Biochemist: The target is a eukaryotic NifU N-terminal domain-containing protein, possibly just one domain: MKLQIKVDENGKIIDAKFKTFGCGSAIASSSLASEWIKGKTTEYASKVRNDEIAKELCLPPVKLHCSMLAQDAIQAALKDYKKKQKKLNG

The starting antibody Fv is: VH: QVQLQQPGTELVNPGASLKMSCKTSGYTFAYHAVHWVKQTPGQGLEWIGAIIHLNGNTSYSQKFKGKATLTTDTSSSTAYMQLSSLTSEDSAVYYCARALISAFDYWGQGTSVTVSS VL: QIVLTQSPSSLAVSVGEKVTLSCKSSQSLVSPDSENNLLAWYQQKSGRSPKLLLHWADIRDSGVPDRFTGSGSGTDFTLTISSVKAEDLAVYYCQQSYSRRYTFGGGTKLEIK

Where do they meet?

Structural biologist: On a mostly helical face, where Ala28, Leu32, Trp36, Tyr44 and Leu57 offer nonpolar surface among charged residues such as Glu35, Lys47, Glu52 and Glu56. Antibody residues carry VH or VL, numbered sequentially along each chain; the rest are the target's. Every structure and binding effect here is predicted by computation, not measured.

Biochemist: What do VH Ile101Pro and VL Leu38Tyr do?

Structural biologist: The isoleucine, in CDR-H3, lies against Trp36, Tyr44 and Glu52; the leucine, in CDR-L1, against Glu52. Predicted affinity rises sharply, making this design the incumbent. The pose shifts, proline keeps Trp36 and Glu52, and tyrosine adds a hydrogen bond to Glu52. That bond or a stiffer loop could be responsible.

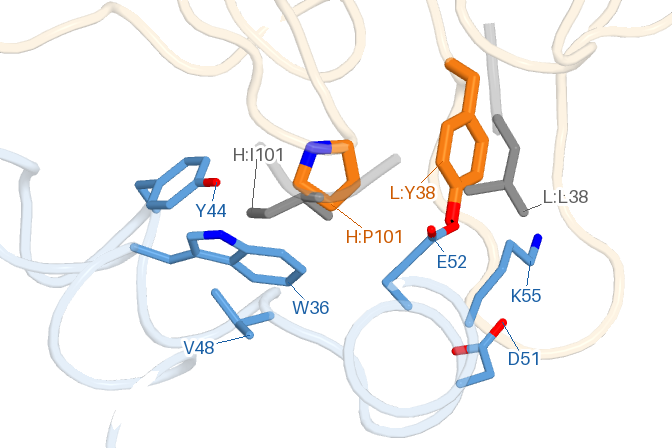
VH Ile101Pro and VL Leu38Tyr near Trp36, Tyr44 and Glu52, with old side chains gray, new ones orange and target residues blue. Only one of the repeated predictions is pictured each time, with dashes for its possible hydrogen bonds; the discussion ignores those that don't recur across predictions.

Biochemist: And VH Tyr106Ile with VL His55Phe and VL Arg100Tyr?

Structural biologist: The tyrosine grazes Lys40, the histidine meets Lys40 and Tyr44, and the arginine sits near the like-charged Lys55. Predicted binding is weaker. In a shifted pose, neither isoleucine nor phenylalanine holds Lys40, and the new tyrosine only brushes Lys55. Lost packing may outweigh any relief from repulsion.

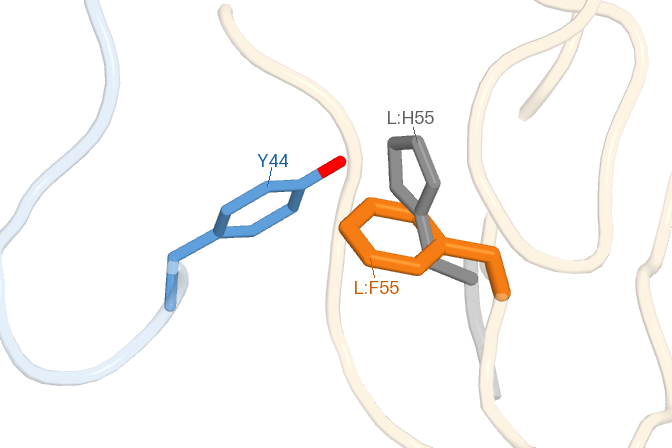
VL His55Phe beside Tyr44, with the old binder overlaid on the new pose.

Biochemist: What about VH Leu100Met and VL Arg60Leu?

Structural biologist: The leucine rests on Trp36 and Tyr44, while the arginine skims Thr41. The pair is computed to be unfavorable. Both replacements keep those partners, so the contacts offer no explanation.

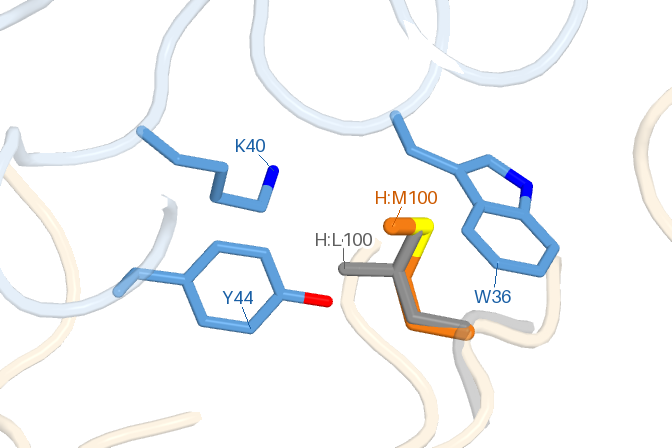
VH Leu100Met with Trp36, Lys40 and Tyr44.

Biochemist: Suppose we take VL Asn36Arg and VL Ser62Asp.

Structural biologist: The asparagine hydrogen-bonds to the Lys47 backbone, and the serine touches Lys12. Predicted affinity falls. Arginine keeps the bond and forms a salt bridge with Glu52, but approaches the positive Arg49; aspartate has no stable partner. Repulsion or the lost Lys12 contact might cancel the bridge's benefit.

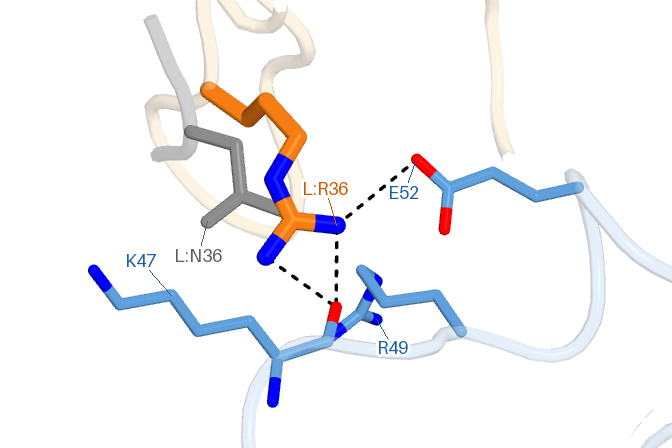
VL Asn36Arg among Lys47, Arg49 and Glu52.

Biochemist: How does VL Ser62Thr fare?

Structural biologist: This is the same CDR-L2 serine against Lys12. Predicted binding is essentially unchanged, and the incumbent stays. Threonine retains Lys12 and bonds to the Gly39 backbone, while VL His55 loses Lys40, perhaps an even trade.

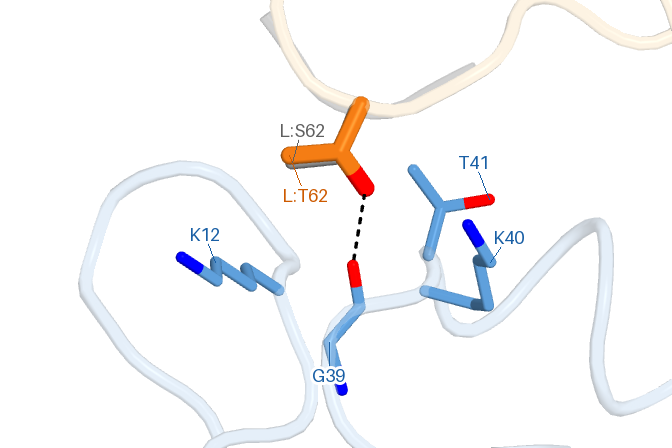
VL Ser62Thr near Lys12, Gly39 and Lys40.

Biochemist: What happens with VH Asp105Glu?

Structural biologist: The aspartate, in CDR-H3, forms a salt bridge with Lys40. The change is computed to be favorable and joins the incumbent. Glutamate itself makes no lasting contact, but the pose moves: VH Tyr31 trades Leu32 and Glu35 for Ala28, and VH His32 gains Leu32 and a hydrogen bond to Glu35. The benefit may therefore be indirect.

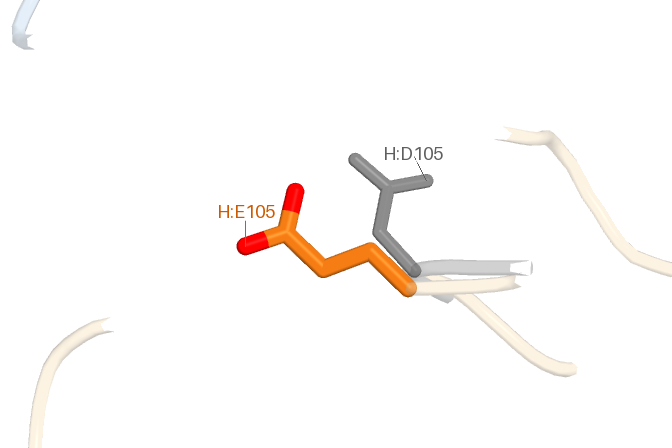
VH Asp105Glu, with the old binder overlaid on the new pose and no target residue close enough to draw.

Biochemist: And VL Asn36Leu?

Structural biologist: The asparagine still bonds to the Lys47 backbone. Predicted affinity holds about level, so the change is not kept. Leucine leans on Lys47 instead, suggesting that packing can stand in for this hydrogen bond.

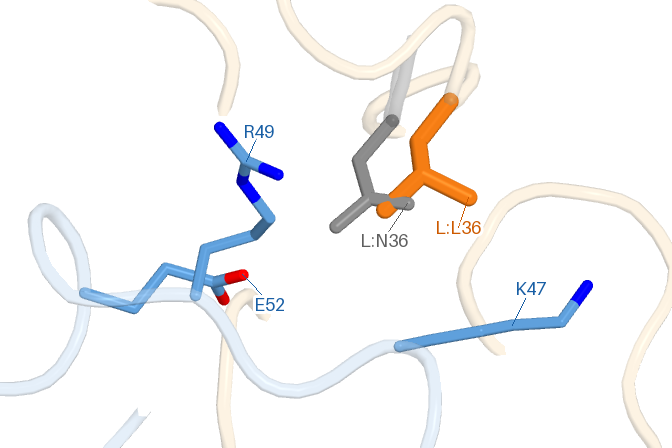
VL Asn36Leu with Lys47, Arg49 and Glu52.

Biochemist: What of VH Tyr31Val, VH Ser102Tyr and VL Tyr38Asp together?

Structural biologist: VH Tyr31 covers Ala28 and Ser31, the serine's backbone bonds to Glu52, and VL Tyr38 lies across Asp51 and Glu52, hydrogen-bonding to Asp51. Predicted binding is much weaker. No reliable pose emerges, so new contacts cannot be read. An aspartate facing acidic residues is one plausible liability.

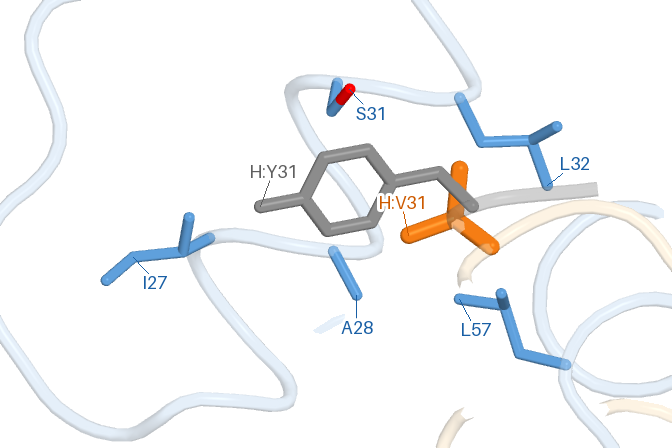
VH Tyr31Val near Ile27, Ala28 and Ser31.

Biochemist: What if VH Ser102Tyr comes with VH Ala99Lys?

Structural biologist: Both original residues bond through their backbones, serine to Glu52 and alanine to Trp36. Predicted affinity falls steeply. Lysine keeps its bond and pairs with Glu52, and tyrosine bonds to Asp51. However, the serine's backbone bond disappears, and VL Tyr38, VL His55 and VL Trp56 each lose contacts. The larger side chains may crowd their neighbors.

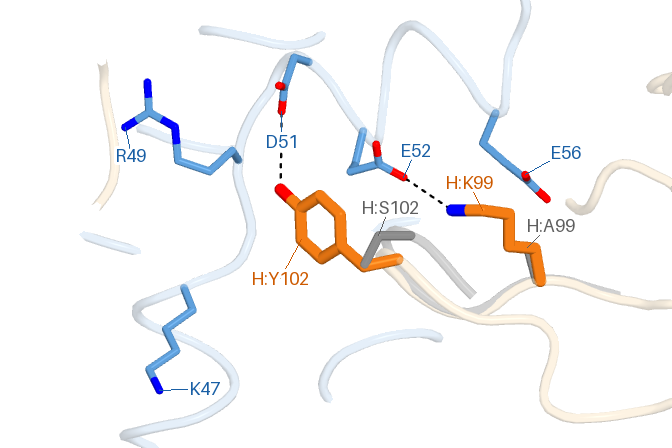
VH Ser102Tyr and VH Ala99Lys near Asp51, Glu52 and Glu56.

Biochemist: Consider VH Tyr31Met, VL Asn36Asp and VL Arg100Asp.

Structural biologist: These currently meet Ala28 and Ser31, the Lys47 backbone, and Cys58, respectively. The combination is computed to be unfavorable. Methionine keeps only Ser31, VL Asp36 swaps the backbone bond for a salt bridge with Lys47, and VL Asp100 touches Lys55 instead of Cys58. The added charge pairing apparently cannot repay the losses.

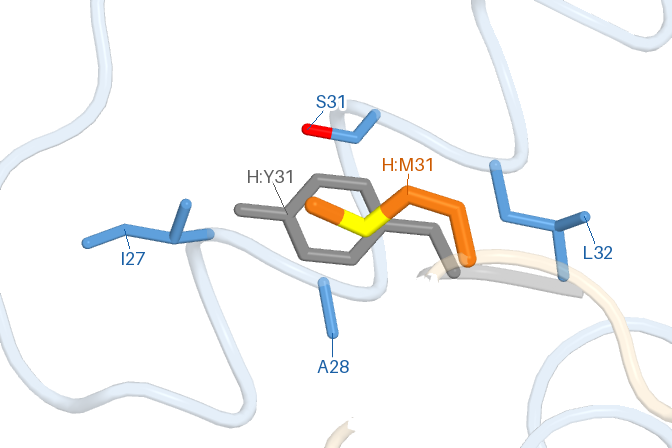
VH Tyr31Met near Ala28, Ser31 and Leu32.

Biochemist: How about VH Leu100Tyr with VH Ser102Asn?

Structural biologist: The leucine now only brushes Trp36, Lys40 and Tyr44, and the serine has its backbone bond to Glu52. Predicted binding is far weaker. Tyrosine packs against the leucine's neighbors, bonding to Lys40 and the Trp36 backbone, while asparagine bonds to Glu52. Yet VH Ala99 loses its bond to Trp36, and VH Thr28 its backbone bond to Glu35. Extra bulk may again displace CDR-H3.

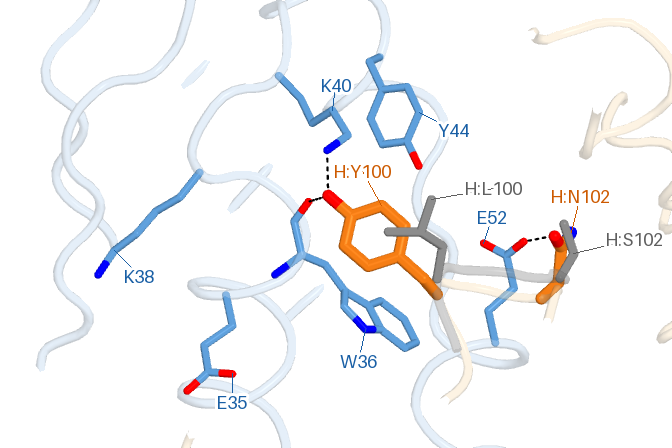
VH Leu100Tyr and VH Ser102Asn near Trp36, Lys40, Tyr44 and Glu52.

Biochemist: And VH His32Ser with VL Ser97Asn?

Structural biologist: The histidine, in CDR-H1, contacts Leu32 and hydrogen-bonds to Glu35; the serine's backbone bonds to Lys55. Predicted affinity falls. Asparagine preserves that backbone bond, but the new serine hardly reaches Leu32 and loses Glu35, making the shortened side chain the likelier cause.

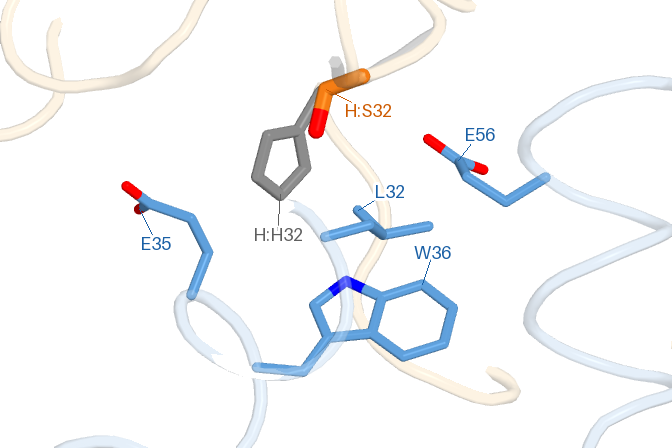
VH His32Ser with Leu32, Glu35 and Glu56.

Biochemist: What do VH Tyr31Phe and VH His35Ile give?

Structural biologist: The tyrosine sits on Ala28 and Ser31, and the histidine hydrogen-bonds to Glu56. Together the changes are computed to be unfavorable. The pose shifts, phenylalanine settles on Ser31, Leu32 and Glu35, and isoleucine has no stable contact. VH His32 also loses its Glu35 bond. Leaving these glutamates without their histidine partners probably costs something.

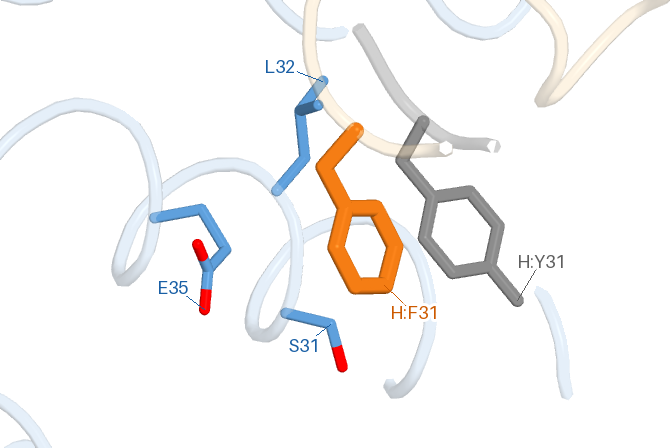
VH Tyr31Phe near Ser31, Leu32 and Glu35, with the old binder overlaid on the new pose.

Biochemist: What about VH Ala99Gly, VL Ile59Tyr and VL Tyr102Arg?

Structural biologist: The alanine's backbone bonds to Trp36, the isoleucine rests on Tyr44 and Lys47, and the tyrosine grazes Lys55. Predicted binding is stronger, and this design becomes the incumbent. Glycine and the new tyrosine keep their predecessors' contacts, arginine forms a salt bridge with Glu56, and VH Pro101 reaches Tyr44. The bridge is an attractive explanation, though no design isolates it.

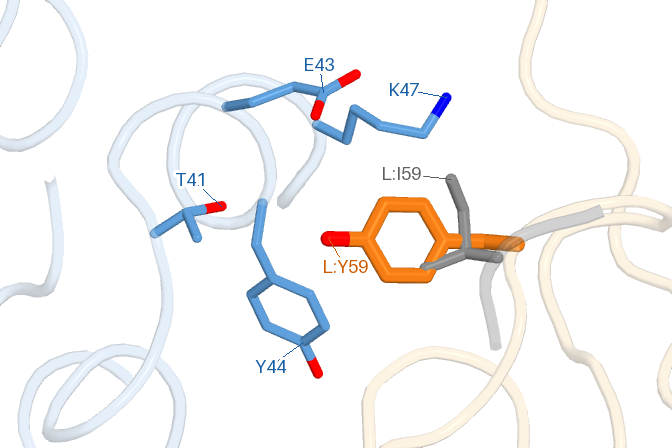
VL Ile59Tyr among Thr41, Glu43, Tyr44 and Lys47.

Biochemist: And VH Leu54Phe with VH Leu100Val?

Structural biologist: The first leucine, in CDR-H2, touches Ala28; the second skims Trp36, Lys40 and Tyr44. Predicted affinity rises, and both changes are kept. Phenylalanine spreads over Ser25, Ala28, Leu57 and Leu59, while valine stays in light contact with Trp36 and Tyr44. The ring plausibly fills a largely nonpolar patch, although the smaller valine may contribute too.

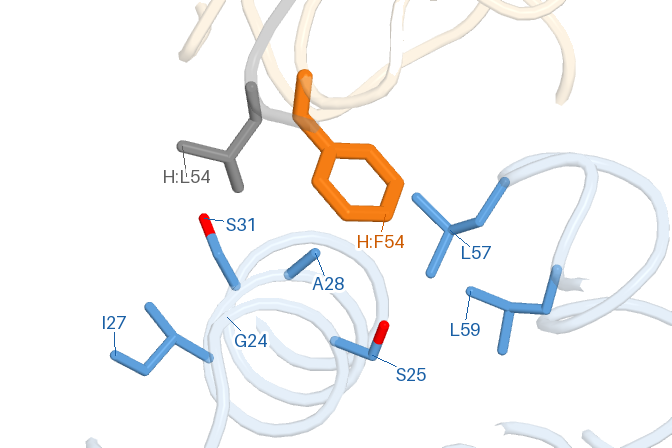
VH Leu54Phe near Ser25, Ala28, Leu57 and Leu59.

Biochemist: Which design is best overall?

Structural biologist: That one, with a confidently modelled interface and much stronger predicted binding than the start. It carries VH Leu54Phe, Ala99Gly, Leu100Val, Ile101Pro and Asp105Glu, plus VL Leu38Tyr, Ile59Tyr and Tyr102Arg: VH: QVQLQQPGTELVNPGASLKMSCKTSGYTFAYHAVHWVKQTPGQGLEWIGAIIHFNGNTSYSQKFKGKATLTTDTSSSTAYMQLSSLTSEDSAVYYCARGVPSAFEYWGQGTSVTVSS VL: QIVLTQSPSSLAVSVGEKVTLSCKSSQSLVSPDSENNYLAWYQQKSGRSPKLLLHWADYRDSGVPDRFTGSGSGTDFTLTISSVKAEDLAVYYCQQSYSRRRTFGGGTKLEIK

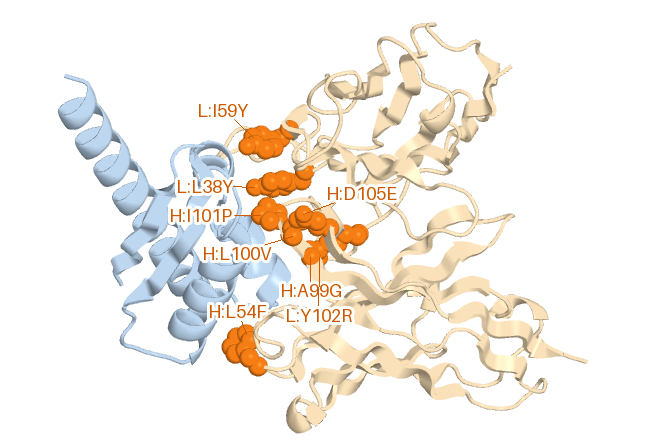
The final complex, with the target pale blue, the binder pale orange and side chains that differ from the start as orange spheres.

Biochemist: So what does this target want from a binder?

Structural biologist: Most changes came in groups, so individual credit is tentative. The predictions favor aromatic rings at VH 31 and VH 54 over the Ala28 patch, at VL 56 and VL 59 along Tyr44 and Lys47, and a tyrosine at VL 38 against Asp51 and Glu52. They favor polar partners for the target's glutamates: VH His32 for Glu35, and VH His35 and VL Arg102 for Glu56. VH Glu105 pairs with Lys40 in the final model.

They also favor compact residues at VH 99 to 102, here glycine, valine, proline and serine, preserving the backbone bonds to Trp36 and Glu52. Designs fare worse when they add bulk there, remove those VH histidines, or put charge beside like charge. A new salt bridge or hydrogen bond is no guarantee of better predicted binding, especially when established contacts give way.